Nanobody variants against large ribosomal subunit protein uL1

The target was large ribosomal subunit protein uL1.

Target sequence: MAKKLSKNQQKVRALFDANQAYDLHEAIELAKKTSYTKFDASVDLAFKLNLDVRKADQQLRGSVLLPKGTGKDVKVLVVTNNPEKQKLATEAKADFVLDAAAFEQKLKEDDYNFDVIVADPAMMPILGKYGKKLGPKGLMPNPKTGTVTPTPEKAVEELKKGKANYRTDKAGVVHSLIGKVSMPTESLVENAQTLISLIKKLKPAAVKGTYMQNLTVSSSMGPGIKIKLEK

Starting nanobody, numbered sequentially rather than by an antibody scheme: QLQLVETGGGLVKPGGSLRLSCVVSGFTGSFDYSAWVRQAPGKELEWVSSIIADEDHIYYEDSVKGRFTISTDNAKNTLYLQMSSLKPEDTAVYYCARANYGDDLEYNLHWGQGTQVTVSS

Here is the predicted structure of the unmutated complex.
Amino acid sequence: MAKKLSKNQQKVRALFDANQAYDLHEAIELAKKTSYTKFDASVDLAFKLNLDVRKADQQLRGSVLLPKGTGKDVKVLVVTNNPEKQKLATEAKADFVLDAAAFEQKLKEDDYNFDVIVADPAMMPILGKYGKKLGPKGLMPNPKTGTVTPTPEKAVEELKKGKANYRTDKAGVVHSLIGKVSMPTESLVENAQTLISLIKKLKPAAVKGTYMQNLTVSSSMGPGIKIKLEK
Amino acid sequence: QLQLVETGGGLVKPGGSLRLSCVVSGFTGSFDYSAWVRQAPGKELEWVSSIIADEDHIYYEDSVKGRFTISTDNAKNTLYLQMSSLKPEDTAVYYCARANYGDDLEYNLHWGQGTQVTVSS
Repeated sequence: MAKKLSKNQQKVRALFDANQAYDLHEAIELAKKTSYTKFDASVDLAFKLNLDVRKADQQLRGSVLLPKGTGKDVKVLVVTNNPEKQKLATEAKADFVLDAAAFEQKLKEDDYNFDVIVADPAMMPILGKYGKKLGPKGLMPNPKTGTVTPTPEKAVEELKKGKANYRTDKAGVVHSLIGKVSMPTESLVENAQTLISLIKKLKPAAVKGTYMQNLTVSSSMGPGIKIKLEK
Repeated sequence: QLQLVETGGGLVKPGGSLRLSCVVSGFTGSFDYSAWVRQAPGKELEWVSSIIADEDHIYYEDSVKGRFTISTDNAKNTLYLQMSSLKPEDTAVYYCARANYGDDLEYNLHWGQGTQVTVSS
């Protein structure tokens, strides 16, 4: 049967027409107004795409640099044996900078006080023995997300600025963070425009019919607000 | 079962050239990461070069840059290392290492048996 709405959900749903699609700026303002949590909630976009995700060429996965940042503090671990790259990563304010031996020791101690690993290409053969440990945790460096790079210091800078990841789910929906409710609306709009443009460019050639079926924005625990799919 | 086999090693004079090949069997998919890694006598493994899925992401260790070229043959899914201007310091066993990322973010790295390259007068 239909799910019963809480008192807070009833109040915020009265602030907009759930059947109307809004301009991007208006939709983001409504997502902020419909945020009722006491903490600084995340603001997310959801793209309903016409994809057959069982086919590898119709799966989307990668990252995007949000021009105004995500508002999230990311703990970055850099693994490299190259002393100059270690120095550059430290100067870029990586939270941990380890050579291969120290990295292996950190994993043996089950010390996962970091959010992302950045590796130079030289480390990837060494990381192979940890694929089954790191993969399911989402920590394995991957070239498609820019976490395998000869310039780890630039990856640290991008992650600290606000690199957001995206991935298709089983239903062909892509969810991605565009910031926090506390951020200026104009910043969230710019982040959203960047992500929307990217998802449009990533349309797989095999897709038949309308690619982008629906677009919504919401805050954490807030209602989904439809965005017009025009221009 | 997936196997990688390196060929093309041998004895060559300083300044010479060799082309290493890494042939895959028991696998029909594609690789997301490919690398050549070498080990000189009594030394640790040293990364030489990597190529990532598309050819826009090719990387070299500083000492081989400009002398070595990594490439693939899409039709055969073979990995190559063209080595030129070889030096005695390039003497090592050269290994092919190739990986794909599974649907569950698993990193599946495979290694070949190695091929000997000896650069000597």

All structures and outcomes described here were computed predictions, and none was checked by experiment.

Round 1. Following E106D in CDR3, the complex was predicted to be less stable. Binder Glu106 had made no steady contact with the target, and the variant could not be placed reliably. Aspartate kept the charge on a shorter side chain, but the contacts did not explain the loss.

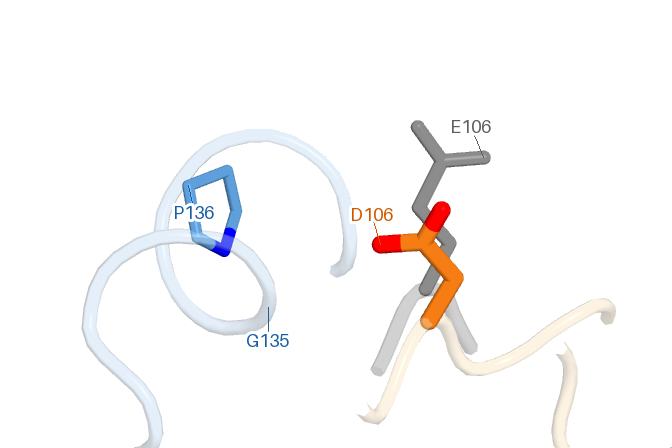
E106D near target Gly135 and Pro136, with the old side chain gray, the new one orange and target residues blue. Each close-up shows one of several predicted models, with close polar atoms joined by dashes; only those that persist from model to model count as bonds in the text.

Round 2. Y59M in CDR2 and D104I in CDR3, placed together in the working design, seemed unfavorable to predicted binding. Binder Tyr59 had rested against target Pro121 and Pro150, whereas binder Asp104 only grazed target Gly135. No dependable pose emerged. Aromatic rings stack well on proline, so losing the ring may have mattered, although neither replacement was isolated.

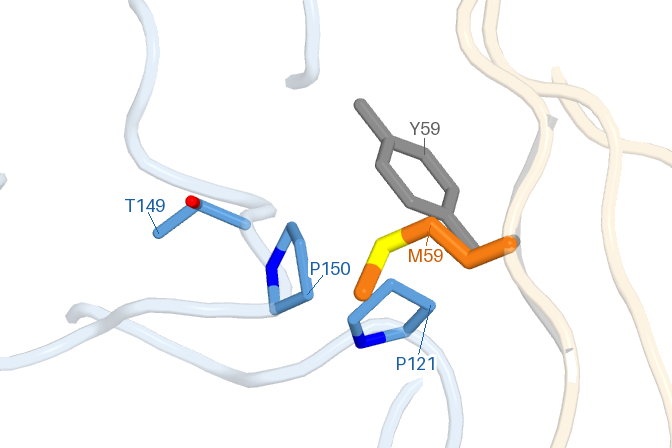
Y59M, overlaid on the earlier pose, with target Pro121, Thr149 and Pro150.

Round 3. Carrying S50R in CDR2 and Y101F in CDR3, the nanobody was expected to bind far more weakly than the working design. Binder Ser50 had brushed target Pro121, and binder Tyr101 had hydrogen-bonded to the backbone of target Pro141 while lying against Asn142 and Pro143. The variant, whose position was uncertain, added charged bulk at one site and lacked a hydroxyl at the other.

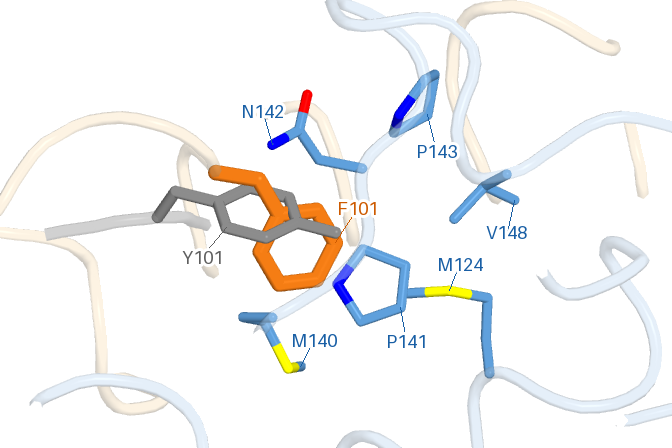
Y101F with target Met124, Met140 to Pro143, and Val148.

Round 4. Variant Y101F alone was predicted to be affinity-lowering. Phenylalanine kept the ring but had no hydroxyl to offer the backbone of target Pro141, a plausible cause although no reliable pose confirmed it. The decline was smaller than in round 3, suggesting that S50R had added harm there.

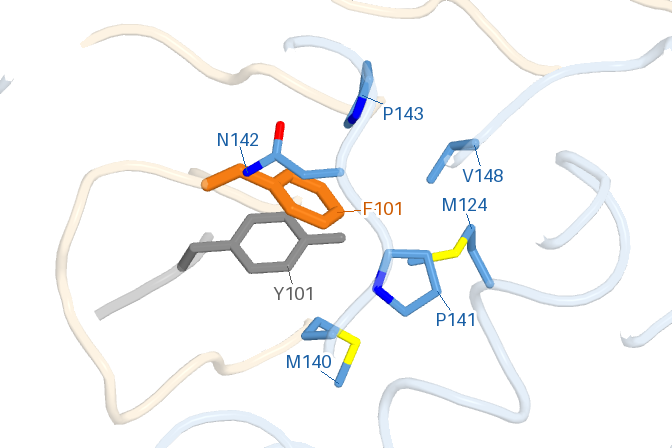
Y101F beside target Pro141, Asn142 and Pro143.

Round 5. Following D104E, the modelled complex was less stable. Binder Asp104 had only a marginal contact with target Gly135, and the longer glutamate gave no settled arrangement. The contacts left this result unexplained.

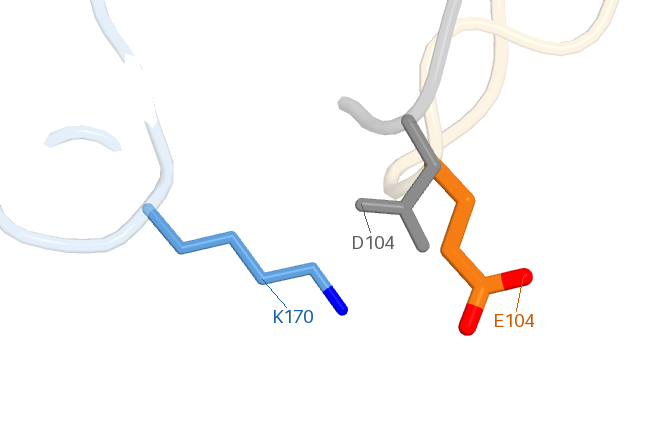
D104E with target Lys170.

Round 6. Y59R appeared strongly unfavorable to computed binding. The ring that had covered target Pro121 and Pro150 gave way to a flexible, positively charged side chain, and the binder's placement became doubtful. Arginine was probably a poor match for these nonpolar proline surfaces.

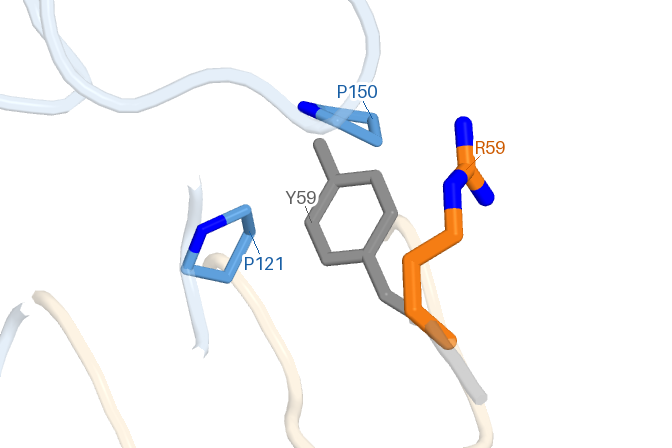
Y59R with target Pro121 and Pro150.

Round 7. Carrying S50R and the CDR3 replacement Y107H, the nanobody was predicted to be a much weaker binder. Its Tyr107 had lain against target Met124, Leu127, Gly128 and Met140 and hydrogen-bonded to the Met124 backbone. No trustworthy pose was obtained. The smaller, more polar histidine may have covered this patch poorly, and arginine may have crowded target Pro121, but their effects could not be separated.

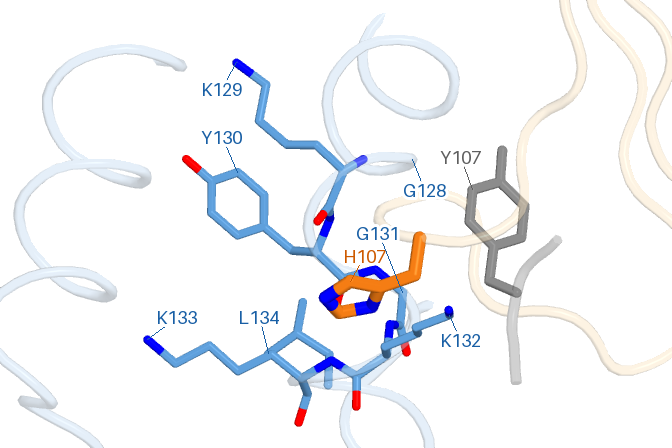
Y107H, superposed on the earlier pose, with target Gly128 to Leu134.

Round 8. Variant Y101Q was computed to be sharply affinity-lowering. Glutamine could in principle donate a hydrogen bond to target Pro141, but it had no ring to lay against Asn142 and Pro143, and its contacts remained undetermined. That it fared worse than phenylalanine suggested a need for an aromatic surface.

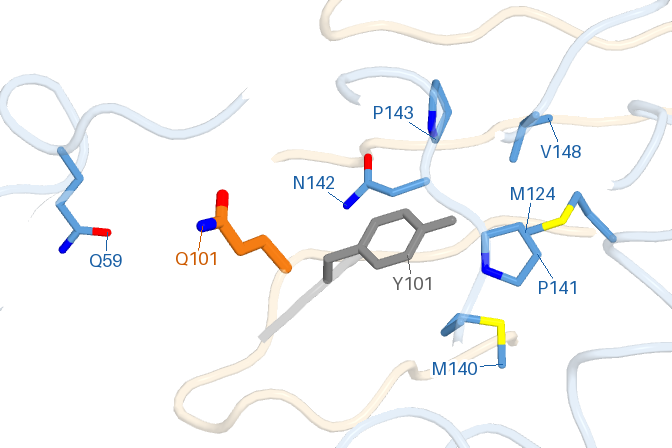
Y101Q, laid onto the earlier pose, with target Gln59, Met124 and Met140 to Pro143.

Round 9. Following Y101I, predicted stability fell steeply. Isoleucine offered neither the flat face that had met target Pro143 nor a side-chain donor for target Pro141, and no clear binding mode emerged. Hydrophobicity alone was apparently insufficient here.

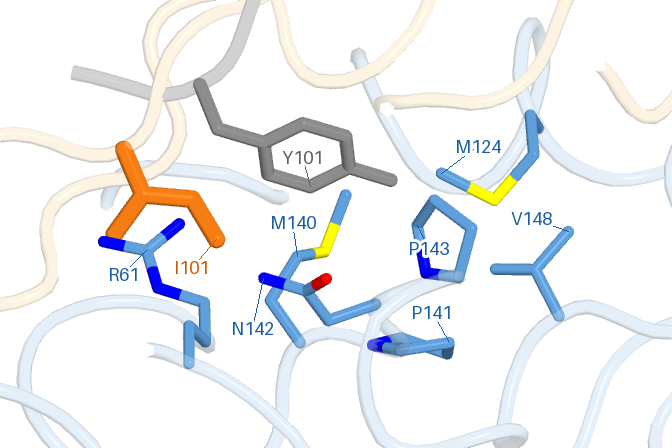
Y101I with target Arg61, Met124 and Met140 to Pro143.

Round 10. L109Y in CDR3 seemed highly unfavorable to modelled binding. Binder Leu109 had sat against target Pro125 and Gly128, on a helix where glycine allows a close approach. The variant could not be positioned with confidence, but the longer, rigid tyrosine may have been too large for that space.

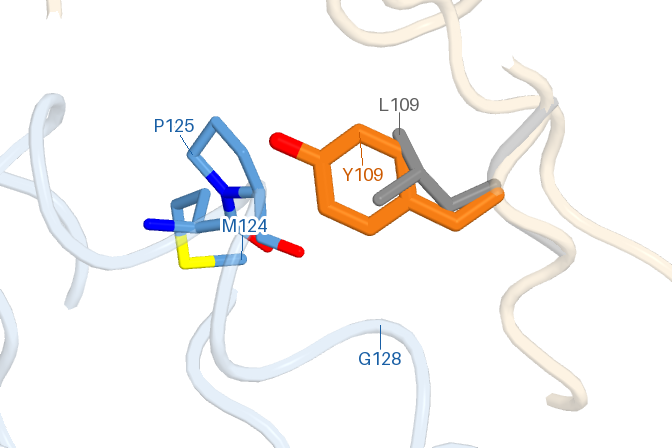
L109Y, overlaid on the earlier pose, with target Met124, Pro125 and Gly128.

Round 11. Carrying S50E and Y59M, the nanobody was expected to bind far less tightly than the working design. Both original residues had touched target Pro121, the serine only lightly, and the new contacts were uncertain. A charge beside this nonpolar site, loss of the ring, or both could have been responsible.

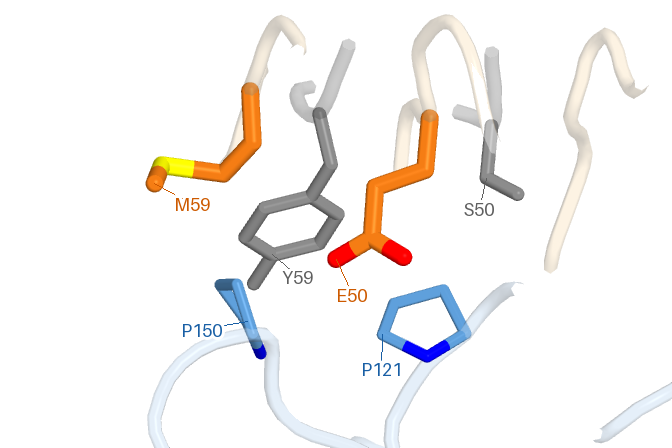
Y59M and S50E with target Pro121 and Pro150.

Round 12. Variant Y107I was classed as strongly affinity-lowering in the prediction. Binder Tyr107 had spanned target Met124, Leu127, Gly128 and Met140, whereas the variant had no dependable pose. The short, branched isoleucine probably could not reproduce that reach or the hydrogen bond to the Met124 backbone. The starting sequence remained the working design.

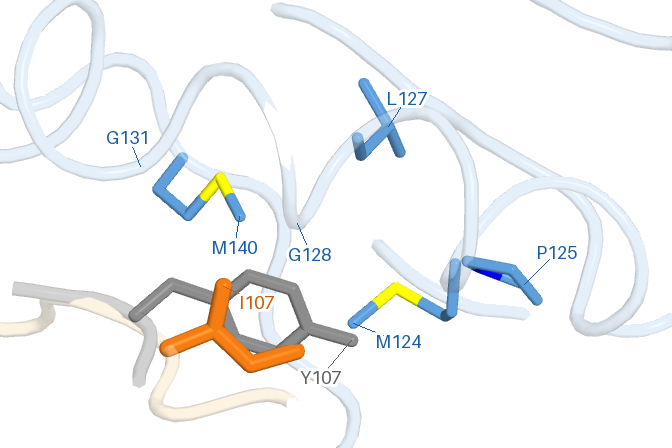
Y107I with target Met124, Leu127, Gly128 and Met140.

Round 13. Following Y101W, the complex was predicted to be more stable, and this variant became the working design. Binder Trp101 kept the hydrogen bond to the backbone of target Pro141 and the contacts with Asn142 and Pro143, while adding packing against target Met124 and Pro141. In this pose the site seemed to favor an aromatic ring bearing a donor, which tyrosine and tryptophan supplied and phenylalanine, glutamine and isoleucine did not.

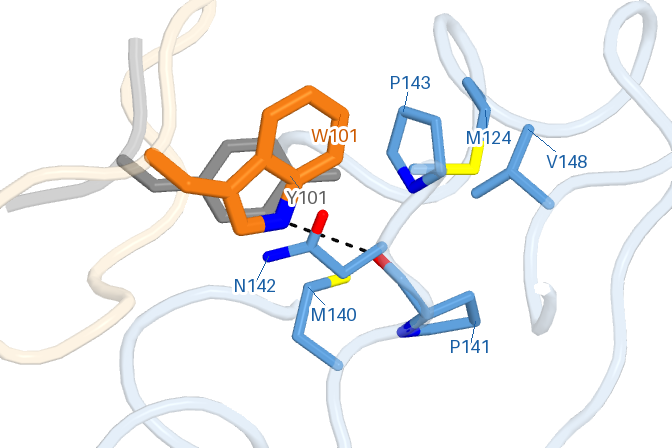
Y101W with target Met124, Met140 to Pro143, and Val148.

Round 14. Y33D in CDR1, placed in the working design, appeared favorable to predicted binding and was carried forward. Binder Tyr33 had hydrogen-bonded to the backbone of target Pro121 and pressed against Pro121, Met124 and Pro125, whereas aspartate only skimmed Met124. The pose shifted, bringing binder Trp47 against target Pro121, binder Ile52 against target Met124, and binder His57 against target Pro143. Binder Trp101 lost its contacts with target Met124 and Pro141, including the hydrogen bond. The gain may have come from the nanobody reseating once the bulky ring was gone.

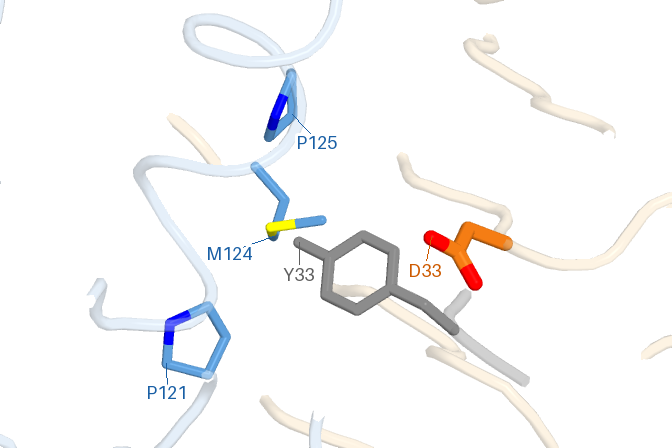
Y33D with target Pro121, Met124 and Pro125.

Round 15. Carrying Y59H, the nanobody was modelled as a far weaker binder than the working design. Its Tyr59 had still rested on target Pro121 and Pro150 after the shift, and the variant had no reliable placement. A smaller, more polar ring apparently could not replace tyrosine on these prolines.

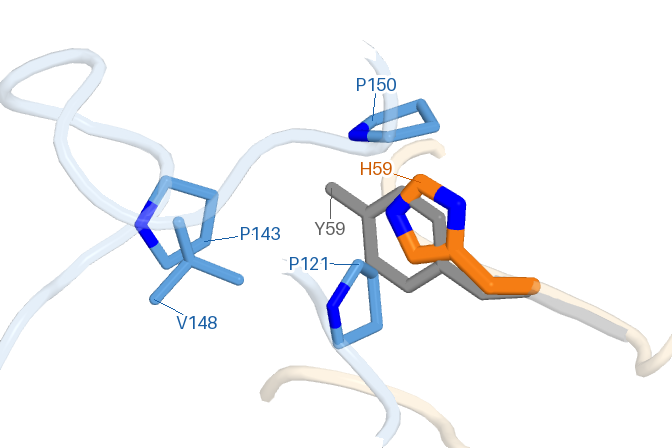
Y59H, superposed on the earlier pose, with target Pro121, Pro143, Val148 and Pro150.

Round 16. The variant combining I52Y in CDR2 with W101Y was predicted to be affinity-enhancing and became the working design. Binder Ile52 had touched target Pro121, Met124 and Pro143, while the new tyrosine lay against Pro143 alone. Binder Trp101 had leaned on target Met140, which the restored tyrosine scarcely reached. Binder Asp54 exchanged its salt bridge with target Lys144 for a packing contact. Another ring against proline may have helped, but the contacts did not clearly explain the gain, and neither replacement could be credited alone.

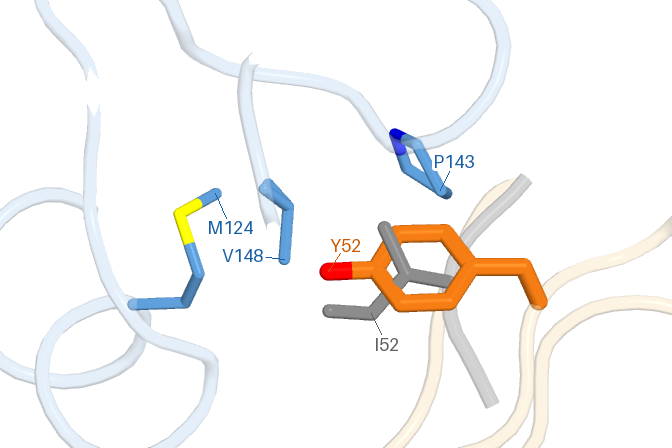
I52Y, with the old binder laid onto the new pose, beside target Met124, Pro143 and Val148.

Round 17. Following D32E in CDR1, the computed complex was about equally stable, and the replacement was not kept. Binder Asp32 had no persistent target contact, whereas the longer glutamate hydrogen-bonded to target Asn142. The bond may have only repaid the cost of displacing water and ordering a flexible side chain.

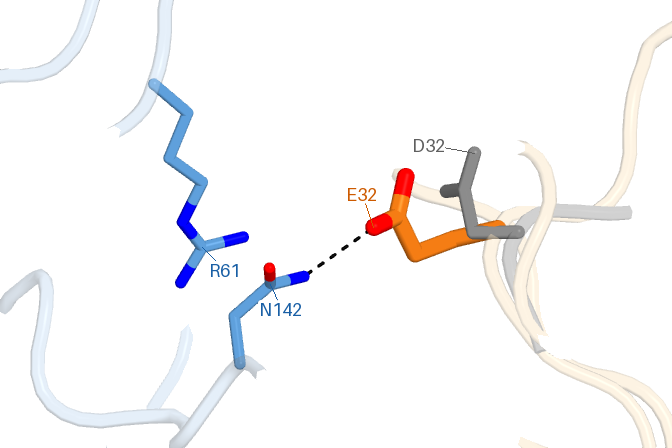
D32E with target Arg61 and Asn142.

The best design overall came from round 16. It differed from the start by Y33D and I52Y, position 101 having returned to tyrosine. It was predicted to bind far better than the start, through a confidently modelled interface.

Final sequence: QLQLVETGGGLVKPGGSLRLSCVVSGFTGSFDDSAWVRQAPGKELEWVSSIYADEDHIYYEDSVKGRFTISTDNAKNTLYLQMSSLKPEDTAVYYCARANYGDDLEYNLHWGQGTQVTVSS

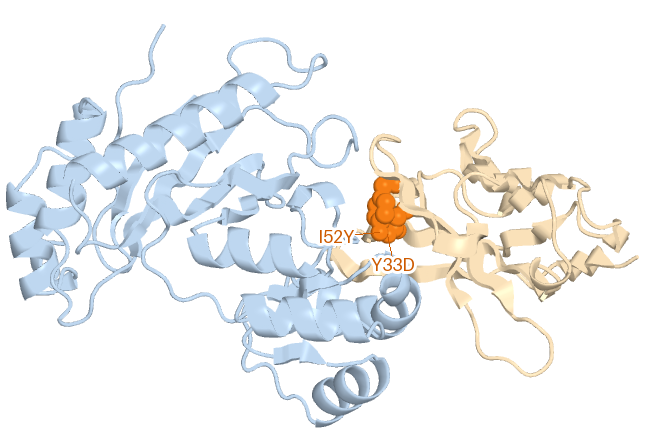
The final complex, with the target pale blue, the binder pale orange and side chains that differ from the start as orange spheres.

Overall, the predictions favored aromatic and nonpolar side chains on the target's prolines, glycines and methionines. Tyrosine was preferred at binder position 59, against target Pro121, Pro143 and Pro150, and at 107, against target Gly128, Gly131 and Met140, with a hydrogen bond between its backbone and that of Gly131. Leucine suited position 109, against target Pro125 and Gly128. Binder Tyr52 and His57 met target Pro143. Binder framework residues Val37, Trp47 and Trp111, which were never varied, gathered around target Pro125. At the polar edge, target Lys132 formed a salt bridge with binder Glu106 and a hydrogen bond with binder Asn108.

On the binder, the predictions also favored the small aspartate over tyrosine at 33 and, in the starting pose, an aromatic hydrogen-bond donor at 101. They disfavored arginine or histidine at 59, isoleucine at 107, tyrosine at 109, a shorter acid at 106 and a longer one at 104. Charged residues at 50 also looked best avoided, although they were tested only alongside other replacements.